# Fitting a nanobody to a DUF4123 protein

The surface this nanobody covers is mostly helical, with adjoining loops, and mixes hydrophobic side chains with acidic and basic ones. It belongs to a DUF4123 domain-containing protein from Gammaproteobacteria. Nothing here is measured: structures and outcomes alike are computed.

Target sequence: MSSELQLVKHWLNRNKKHNVFVLFESGALTDEMRQLVMKHYEDRCTPLYHLPELKAVAPYGPWLACIEEEKELTDILIKKLPVAGIIFSELPLLHLAPRLAIGCTAKTPDKRKVLLRFYTPRVLKKLAARSDMGWHSLLFSPIESWWVQEDSQWQRLTIPFSEVRDFVGRALTLDEPLWREIAGREDVSVLLREWRTMKVSNHFPPCAQRHMVEKALSKARQVGLTNPLDQKIYAISYLNGKKDYLGSAEFQTVLERVKRNEISLSDLGSE

Starting nanobody: QVQLQESGGGLVQPGGSLRLSCAASGTNFKNNIVGWYRQAPGKERELVASIMFADKTNYAESVEGRFTISRDNVKNTLYLQMNSLKPEDTAMYYCRDFIERSWGQGTQVTVSS

A model of the two together, with the target as the first chain:
């Protein structure tokens, strides 16, 4: 059974008290599509950037919209629009949105406030797994189900029951282990800055570029590169559309020599 | 390759009606978000009507109640029924596929007495 069909069946079998929402990043839409989406939903959608310091960017951040018809869910899935998740909850839009808005920022162990894309599958799974944290119930207790897409497959997020029931805070305070799991992407930030100086990056919206860099570095690790410079060179070639070369027999020979520490990618090519 | 071809424009008197058509090839309109734009001389293109999720339609305020957008999924054709036409409706009308990001060539509508 396809993952889309499983999600539609979940809609059909749901408790009628459950509202259904789509979470999307409006900055990932073209200006034209954003206008269409906002006109379509009108008062059935609201931004998740609630903090005053985020007001200027809230139109382009994450949004929550209420889906009223099964056909609308089906259309979203068929058209493959870039949505971050599908959420089922008994809460109405304007009660759920403030709960999810808490996840848009986090307090780090060294007391900094940072913007957090909490709804990405990797981050969301790590937050959900920390049922021991006081803030877990703030974010997750109103959620009946939360569906995310990884590798073109929709999956239901596993959400353990919250261990803390009487938490009164309003902040996503991260301990050191969780923050390290979420934030250890210095190589991503460095590569993203470098790639943005290259003209090919201009073909992609800024909000998508970080994800593309993350994916490229992940591919470099999957092929067995352990040296950071080699990973960077591989990732740049991947980002610049050289997948045919990276899949060639010629490159596989080079890759095996790099894995044996006989050469580095910097020794052979600068592309 | 996606191609969009508009037809049905012409000269009409105020209060008259026209029906525009947009035939699509290389894509399947039922899977896409589609609409009509218009551009009057010296003006920017403006969205006139669109079909969104669950076949919900939206209209510019200036045409609401007078224009009707529709789609024939068998013929893969988008329509714009334009009633009670006014001189300010004079423009080149363009078919738009928002998923494929493609435009038609346009069809001229002229409303004059």
């Amino acid at each position: 059974m396809s993952s889309e069909l499983q999600l539609v069946k979940h809609w059909l079998n749901r408790n009628k008290k459950h509202n259904v929402f789509v979470l999307f990043e409006s900055g990932a839409l073209t200006d034209e599509m954003r206008q269409l989406v906002m006109k379509h939903y009108e008062d059935r959608c609201t931004p998740l950037y609630h903090l005053p310091e985020l007001k200027a960017v809230a139109p382009y951040g994450p949004w929550l919209a209420c889906i009223e018809e099964e056909k609308e869910l089906t259309d979203i899935l068929i058209k493959k629009l870039p949505v971050a998740g599908i959420i089922f909850s008994e809460l109405p839009l304007l009660h759920l949105a403030p709960r999810l808005a808490i996840g848009c920022t986090a307090k780090t162990p060294d007391k900094r406030k940072v913007l957090l894309r909490f709804y990405t599958p990797r981050v969301l799974k790590k937050l959900a797994a920390r049922s021991d944290m006081g803030w877990h119930s703030l974010l997750f207790s109103p959620i009946e189900s939360w569906w995310v897409q990884e590798d073109s497959q929709w999956q239901r997020l596993t959400i353990p029951f919250s261990e803390v029931r009487d938490f009164v805070g309003r902040a996503l305070t991260l301990d050191e282990p969780l923050w390290r799991e979420i934030a250890g992407r210095e190589d991503v930030s460095v590569l993203l800055r470098e790639w943005r100086t290259m003209k090919v990056s201009n073909h992609f919206p800024p909000c998508a570029q970080r994800h593309m860099v993350e994916k490229a570095l992940s591919k470099a690790r999957q092929v067995g590169l352990t040296n950071p410079l080699d990973q960077k060179i591989y990732a740049i070639s991947y980002l610049n559309g050289k997948k045919d070369y990276l899949g060639s027999a010629e490159f596989q020979t080079v890759l095996e020599r790099v894995k044996r520490n006989e050469i580095s990618l910097s020794d052979l090519g600068s592309e | 390759q996606v191609q969009l071809q508009e037809s049905g424009g012409g000269l009409v008197q105020p209060g008259g009606s026209l029906r525009l058509s947009c035939a699509a090839s290389g894509t399947n309109f039922k899977n896409n978000i589609v609409g009509w734009y218009r551009q009057a001389p010296g003006k920017e293109r403006e969205l006139v009507a669109s079909i969104m999720f669950a076949d919900k339609t939206n209209y510019a305020e200036s045409v609401e109640g007078r224009f009707t957008i529709s789609r024939d999924n068998v013929k893969n054709t988008l329509y714009l029924q334009m009633n009670s036409l006014k001189p300010e409706d004079t423009a080149m009308y363009y078919c738009r596929d928002f998923i494929e990001r493609s435009w038609g060539q346009g069809t001229q509508v002229t409303v004059s007495s």

Numbering runs sequentially along each chain, without an antibody scheme. Each trial makes replacements in the baseline, the best nanobody so far.

## Trial 1

Problem: Only variants predicted to improve binding are kept. Does Arg96His+Phe98Met qualify?

Solution: It doesn't; predicted binding drops sharply. In the baseline's CDR3 loop, Arg96 forms a salt bridge with the target's Glu32, while Phe98 rests against that glutamate and the target's Leu36. The variant has no reliable placement. Histidine is shorter than arginine and usually neutral, so a lost charge pair is a plausible cause.

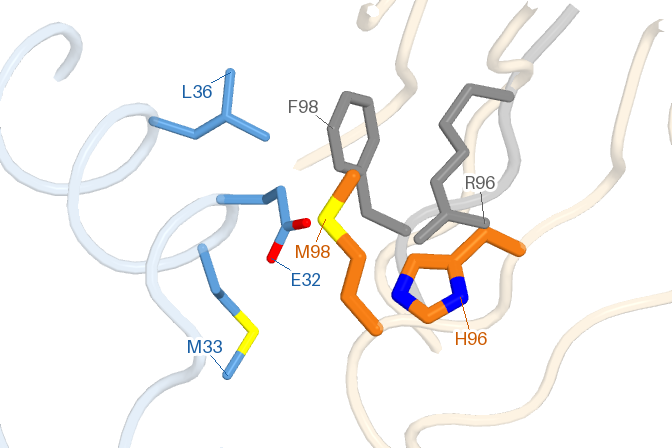
Arg96His+Phe98Met near the target's Glu32, Met33 and Leu36, with old side chains gray, new ones orange and target residues blue. Only one of the repeated predictions is pictured each time, with dashes for its possible hydrogen bonds; some don't hold up in repeat predictions, and the text doesn't count them.

## Trial 2

Problem: Does Asn31Ser+Phe98Leu bring about stronger predicted binding than the baseline's?

Solution: No, predicted binding weakens. In CDR1, Ser31 preserves the backbone hydrogen bond to the target's Lys79. Leu98 keeps phenylalanine's partners and adds the target's Met33, while the binder's Leu47 and Phe53 pick up the target's Leu36 and Tyr41, respectively. These contacts do not explain the decline.

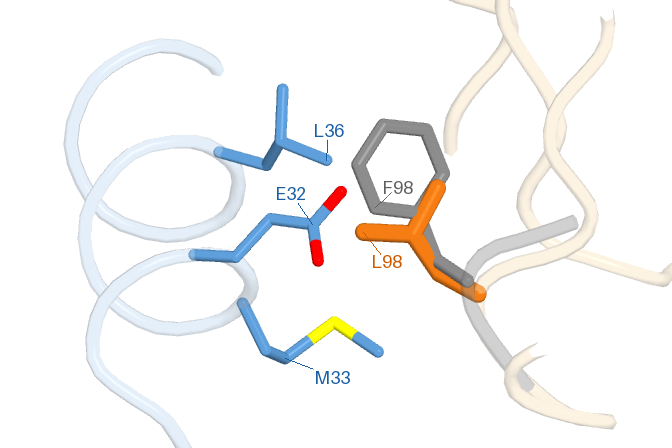
Phe98Leu beside the target's Glu32, Met33 and Leu36.

## Trial 3

Problem: Would Phe53Lys+Tyr59Asp likely compromise the binder's modelled hold?

Solution: Yes, severely. In CDR2, Phe53 nestles among the target's His40, Glu72, Asp75, Ile76, Lys79 and Leu81, whereas Tyr59 only grazes the target's Lys39. No dependable complex emerges. Putting a charge where the ring meets hydrophobic side chains is probably the costlier change.

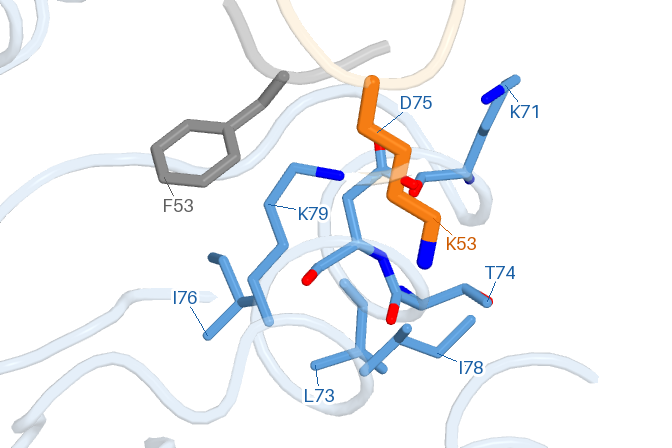
Phe53Lys overlaid on the baseline pose, near the target's Asp75, Ile76 and Lys79.

## Trial 4

Problem: Is Asp55Val+Arg96Ile expected to enhance or reduce affinity?

Solution: It is expected to reduce it greatly. Asp55 in CDR2 pairs with the target's Lys71, and Arg96 with the target's Glu32. Hydrocarbon side chains can form neither salt bridge, which may be why the variant's position is uncertain.

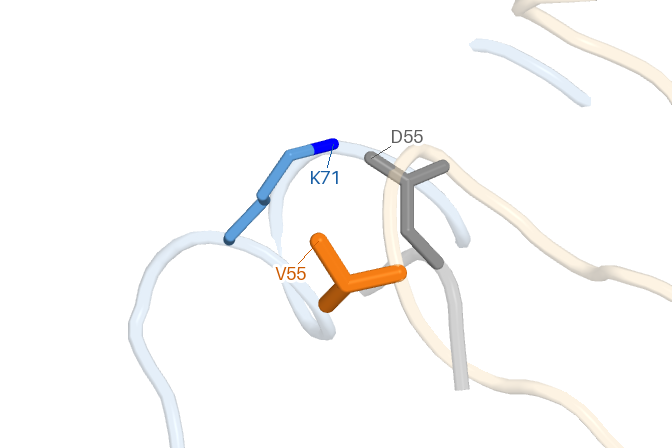
Asp55Val overlaid on the baseline pose, near the target's Lys71.

## Trial 5

Problem: If better predicted binding is the requirement, does Phe53Leu+Tyr59Pro qualify?

Solution: It qualifies; predicted binding goes up. Leu53 stays hydrophobic and keeps all of the ring's partners, while Pro59 gives up tyrosine's marginal contact. The binder's Asn32 gains a backbone hydrogen bond to the target's Lys79, but its Asp55 loses the bridge to the target's Lys71. Proline may steady CDR2, though neither replacement can be credited alone. Both enter the baseline.

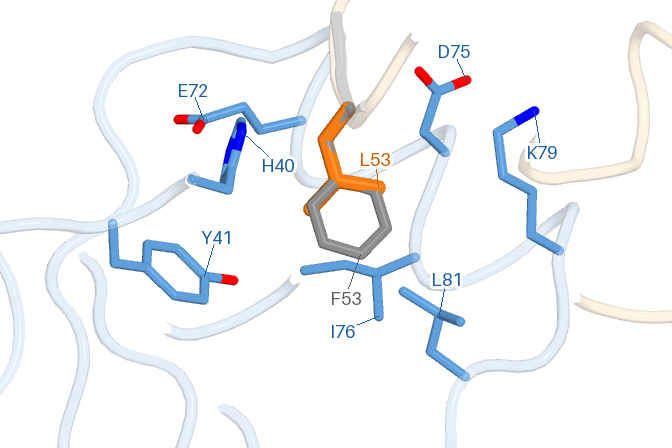
Phe53Leu among the target's His40, Ile76, Lys79 and Leu81.

## Trial 6

Problem: Is stronger binding predicted for Ser50Leu+Ile99Val than for the baseline?

Solution: No, far weaker, and the variant cannot be placed with confidence. Ser50 in CDR2 just brushes the target's Leu36, and Ile99 in CDR3 skims the target's Met33, Lys79 and Leu81. Such light contacts explain little, though leucine may be too bulky for serine's space.

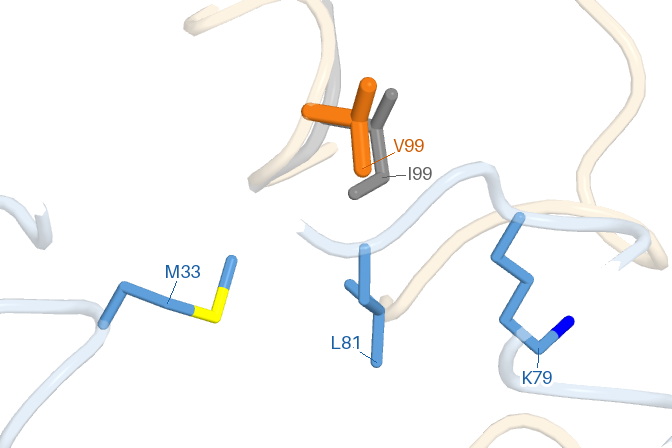
Ile99Val overlaid on the baseline pose, near the target's Met33, Lys79 and Leu81.

## Trial 7

Problem: Is Lys30Glu+Asp55Ala likely to loosen the predicted grip?

Solution: Yes, considerably. Lys30 in CDR1 has a backbone hydrogen bond to the target's Lys79, and Asp55 lightly touches the target's Lys71 and Asp75. The variant settles in a different pose, where Glu30 grazes the target's Ser189 and Ala55 has no lasting partner. The charge changes may favor this move, but the original contacts offer no clear cause.

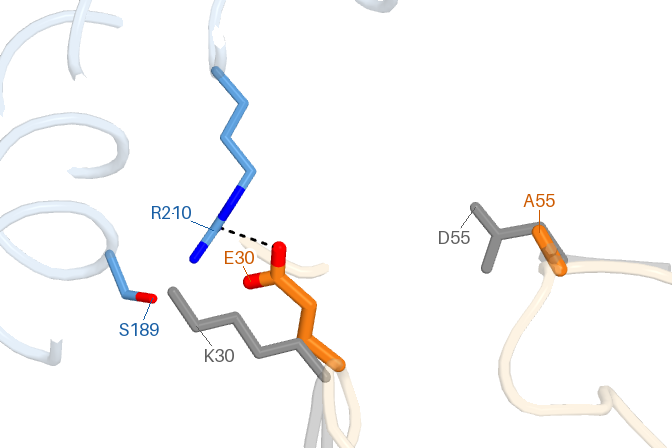
Lys30Glu+Asp55Ala near the target's Ser189 and Arg210, with the baseline laid onto the variant's pose.

## Trial 8

Problem: Should we expect Ser50Asn+Arg96Ile to raise or lower affinity?

Solution: We should expect a steep fall, with no trustworthy pose. Asparagine enlarges a side chain at the edge of the target's Leu36, and isoleucine removes the charge facing the target's Glu32. The second change recurs from trial 4, strengthening the suspicion that this salt bridge matters.

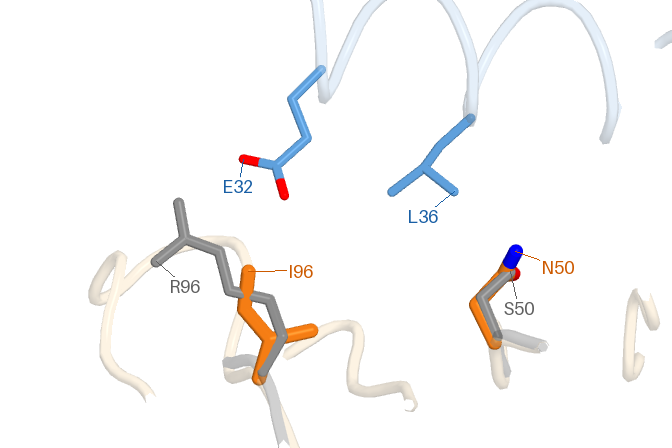
Ser50Asn+Arg96Ile overlaid on the baseline pose, near the target's Glu32 and Leu36.

## Trial 9

Problem: Does Asp55Asn+Asn58Asp earn a place by improving predicted binding?

Solution: It doesn't; predicted binding falls a long way. The pair moves a negative charge along CDR2, from near the target's Lys71 to position 58, which leans on the target's Lys39. Aspartate beside lysine looks attractive, yet no convincing complex forms, and the contacts leave the reason open.

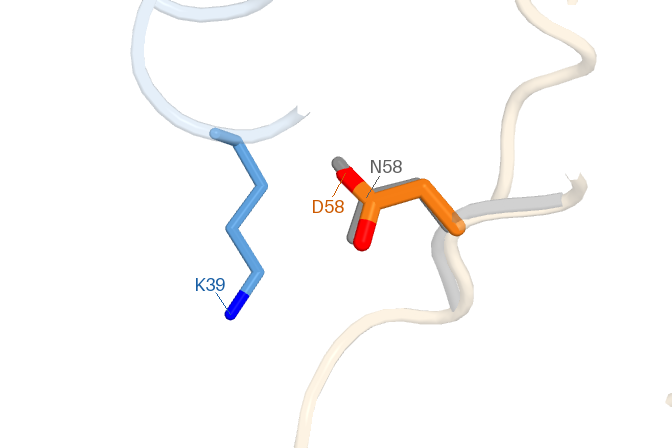
Asn58Asp overlaid on the baseline pose, near the target's Lys39.

## Trial 10

Problem: Does Lys56Arg+Ile99Asn strengthen predicted binding?

Solution: Yes, stronger binding is predicted. Like lysine, Arg56 in CDR2 lies against the target's His40 and near its similarly charged Arg44, but it adds salt bridges to the target's Glu68 and Glu69. Arginine's broad charged tip suits neighboring carboxylates.

Asn99 exchanges isoleucine's faint contacts for a hydrogen bond to the backbone of the target's Lys80. CDR1 contacts also shift from the target's Lys79 toward Lys80. Either new polar interaction could help, and both replacements are carried forward.

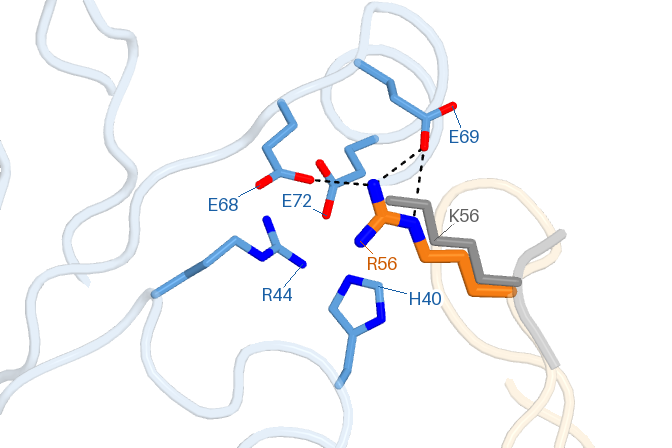
Lys56Arg beside the target's His40, Arg44, Glu68 and Glu69.

## Trial 11

Problem: Would Lys30Ile+Leu53Phe likely compromise the modelled hold?

Solution: Yes, it likely would. Position 30's backbone bond moves from the target's Lys80 to Lys79, and Phe53 likewise leaves Lys80 for the target's Asp75 and Lys79. The binder's Asn99 loses its hydrogen bond, and its Phe98 loses the target's Met33. These CDR3 losses may outweigh anything the larger ring offers.

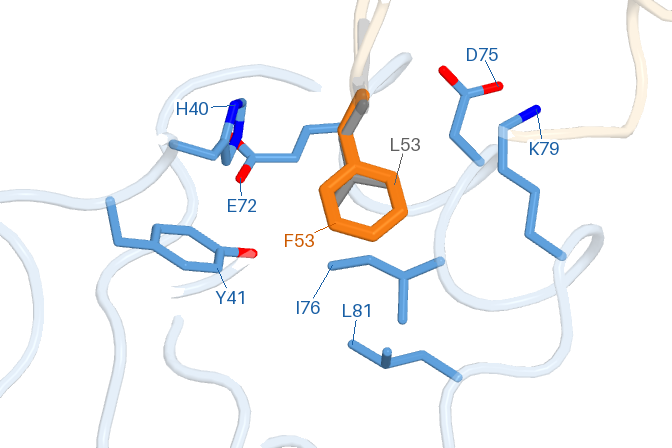
Leu53Phe among the target's His40, Asp75, Ile76 and Lys79.

## Trial 12

Problem: Is Asn32Thr+Leu53Ile expected to be affinity-enhancing or affinity-reducing?

Solution: It is expected to be strongly reducing, leaving the pose unresolved. Asn32 in CDR1 scarcely meets the target's Lys80, while Leu53 fits against the target's His40, Glu72, Ile76, Lys80 and Leu81. Threonine and isoleucine both branch next to the backbone, which might distort either loop.

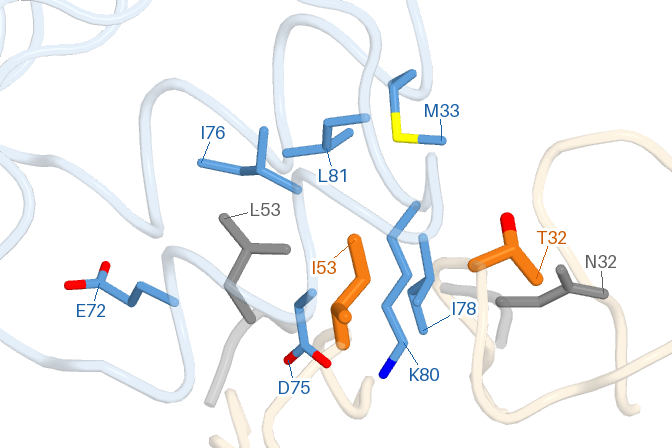
Asn32Thr+Leu53Ile overlaid on the baseline pose, near the target's Ile76, Lys80 and Leu81.

## Trial 13

Problem: With room only for predicted improvements, does Asn32Glu+Ala54Lys qualify?

Solution: It doesn't; predicted binding drops heavily, with no settled arrangement. Ala54 in CDR2 sits against the target's Lys71 and Glu72 and bonds through its backbone to the target's Asp75. A long, positive lysine could crowd that spot. Glu32 on the binder adds a charge near the target's Lys80, but its effect cannot be separated.

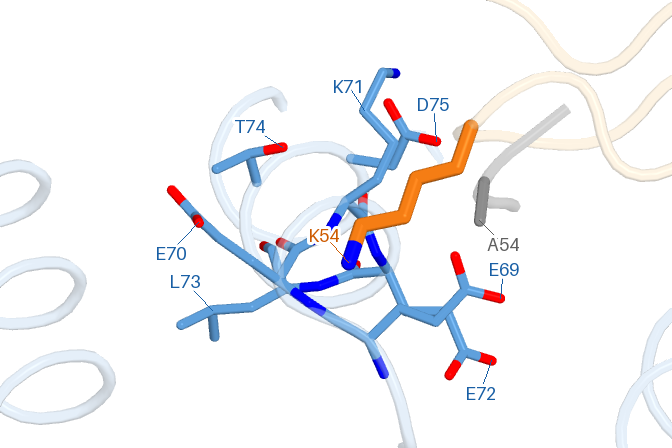
Ala54Lys overlaid on the baseline pose, near the target's Lys71, Glu72 and Asp75.

## Trial 14

Problem: Does Leu53Arg+Arg96Asn give stronger predicted binding than the baseline?

Solution: No, much weaker, and its placement is unreliable. Arg53 brings charge to the target's hydrophobic Ile76 and Leu81, as lysine does in trial 3. Asn96 is polar but cannot form a salt bridge with the target's Glu32. Either change could be responsible.

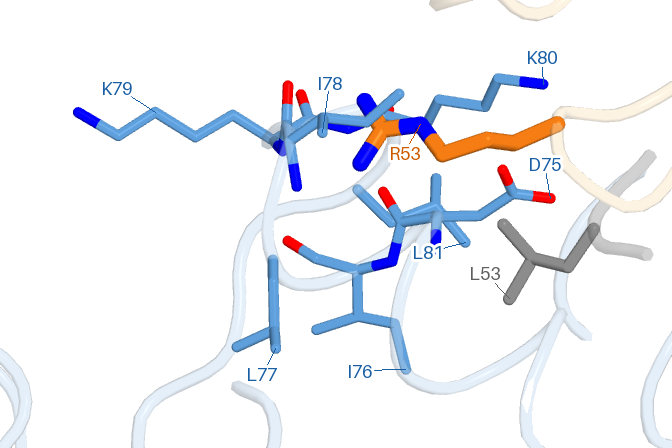
Leu53Arg overlaid on the baseline pose, near the target's Ile76, Lys80 and Leu81.

## Trial 15

Problem: Would Ile33Asp+Phe98Leu likely undermine the predicted grip?

Solution: Yes, badly. Ile33 in CDR1 lies against the target's Met33 and Lys80, and Phe98 covers the target's Glu32, Met33 and Leu36. No credible pose remains. Because Leu98 still makes its contacts in trial 2, the likelier cause is a carboxylate pressed against the target's methionine.

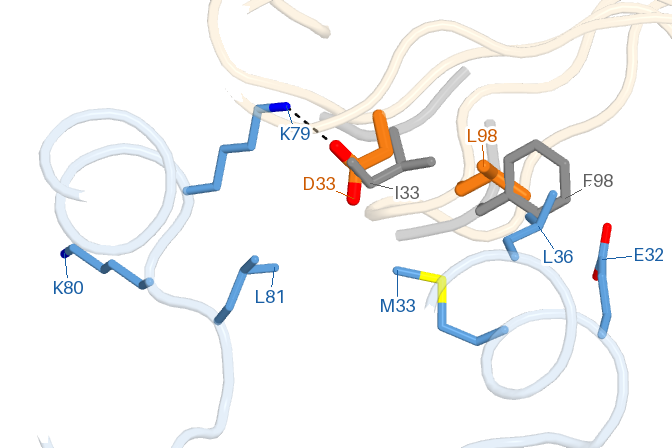
Ile33Asp+Phe98Leu near the target's Glu32, Met33, Leu36 and Lys80.

## Trial 16

Problem: Is Leu53Phe+Phe98Ser expected to enhance or reduce affinity?

Solution: It is expected to enhance it. Phe53 reaches beyond leucine to the target's Val37 and Tyr41, and, along with CDR1, trades the target's Lys80 for Lys79. Ser98 hydrogen-bonds to the target's Glu32 and stays against its Met33. It leaves the target's Leu36, which the binder's framework Leu47 now meets.

Since Leu53Phe also appears in the weaker variant of trial 11, its value may depend on its companions. The pair joins the baseline.

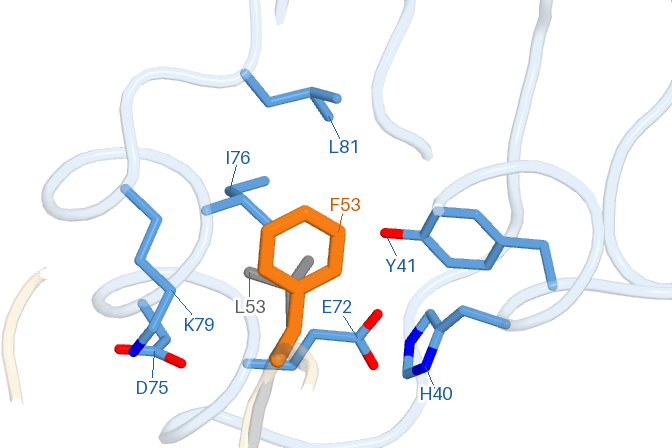
Leu53Phe among the target's His40, Tyr41, Ile76 and Leu81.

## Trial 17

Problem: Does Asn32Thr+Arg96Leu meet the requirement of better predicted binding?

Solution: It doesn't; predicted binding declines steeply, with no clear pose. The binder's Asn32 has only a glancing contact with the target's Lys79, whereas Leu96 cannot sustain the bridge to the target's Glu32. That loss is the natural suspect, although Thr32 also features in trial 12's decline.

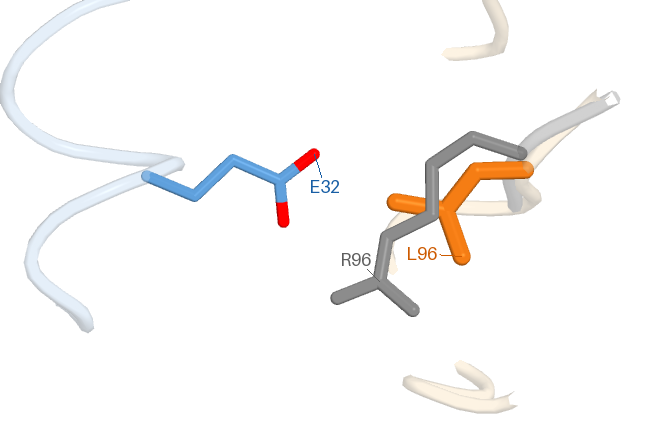
Arg96Leu overlaid on the baseline pose, near the target's Glu32.

## The resulting design

The best design comes from trial 16 and carries Lys56Arg+Tyr59Pro+Phe98Ser+Ile99Asn, with phenylalanine restored at position 53. Its interface is modelled with confidence, and its predicted binding is far better than the starting nanobody's.

Final nanobody: QVQLQESGGGLVQPGGSLRLSCAASGTNFKNNIVGWYRQAPGKERELVASIMFADRTNPAESVEGRFTISRDNVKNTLYLQMNSLKPEDTAMYYCRDSNERSWGQGTQVTVSS

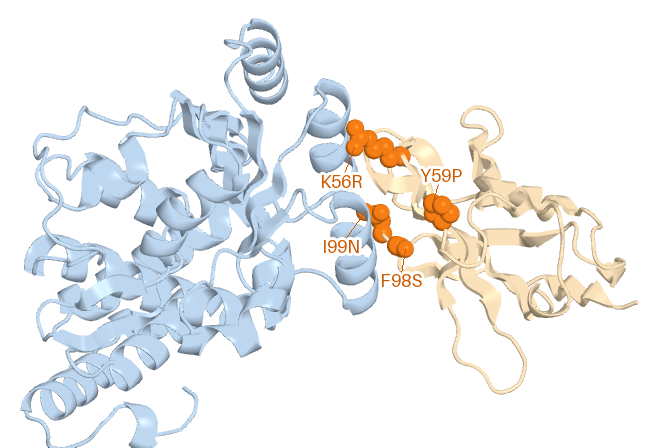
The final complex, target pale blue and binder pale orange, with side chains that differ from the start as orange spheres.

## What this target wants

All replacements come in pairs, so preferences at single positions remain inferences. The predictions favor a hydrophobic center: phenylalanine or leucine at binder position 53 against the target's His40, Ile76 and Leu81, supported by Met52 on the target's Leu36 and Val37, and Ile33 on the target's Met33. Beside it, a small Ala54 lets the backbone reach the target's Asp75.

Around that center, the predictions favor matched polar partners. The binder's Arg96, Ser98 and framework Tyr37 converge on the target's Glu32. Arg56 pairs with the target's Glu68 and Glu69, and Asp55 with its Lys71. Lys30 and Asn99 hydrogen-bond with the target's Lys79, while Asn58 and the backbone of Pro59 engage its Lys39.

The predictions argue most consistently against replacing the binder's Arg96. They also discourage charge at positions 33 and 53, and more tentatively bulk at 50 and 54 or branching next to the backbone at 32 and 53.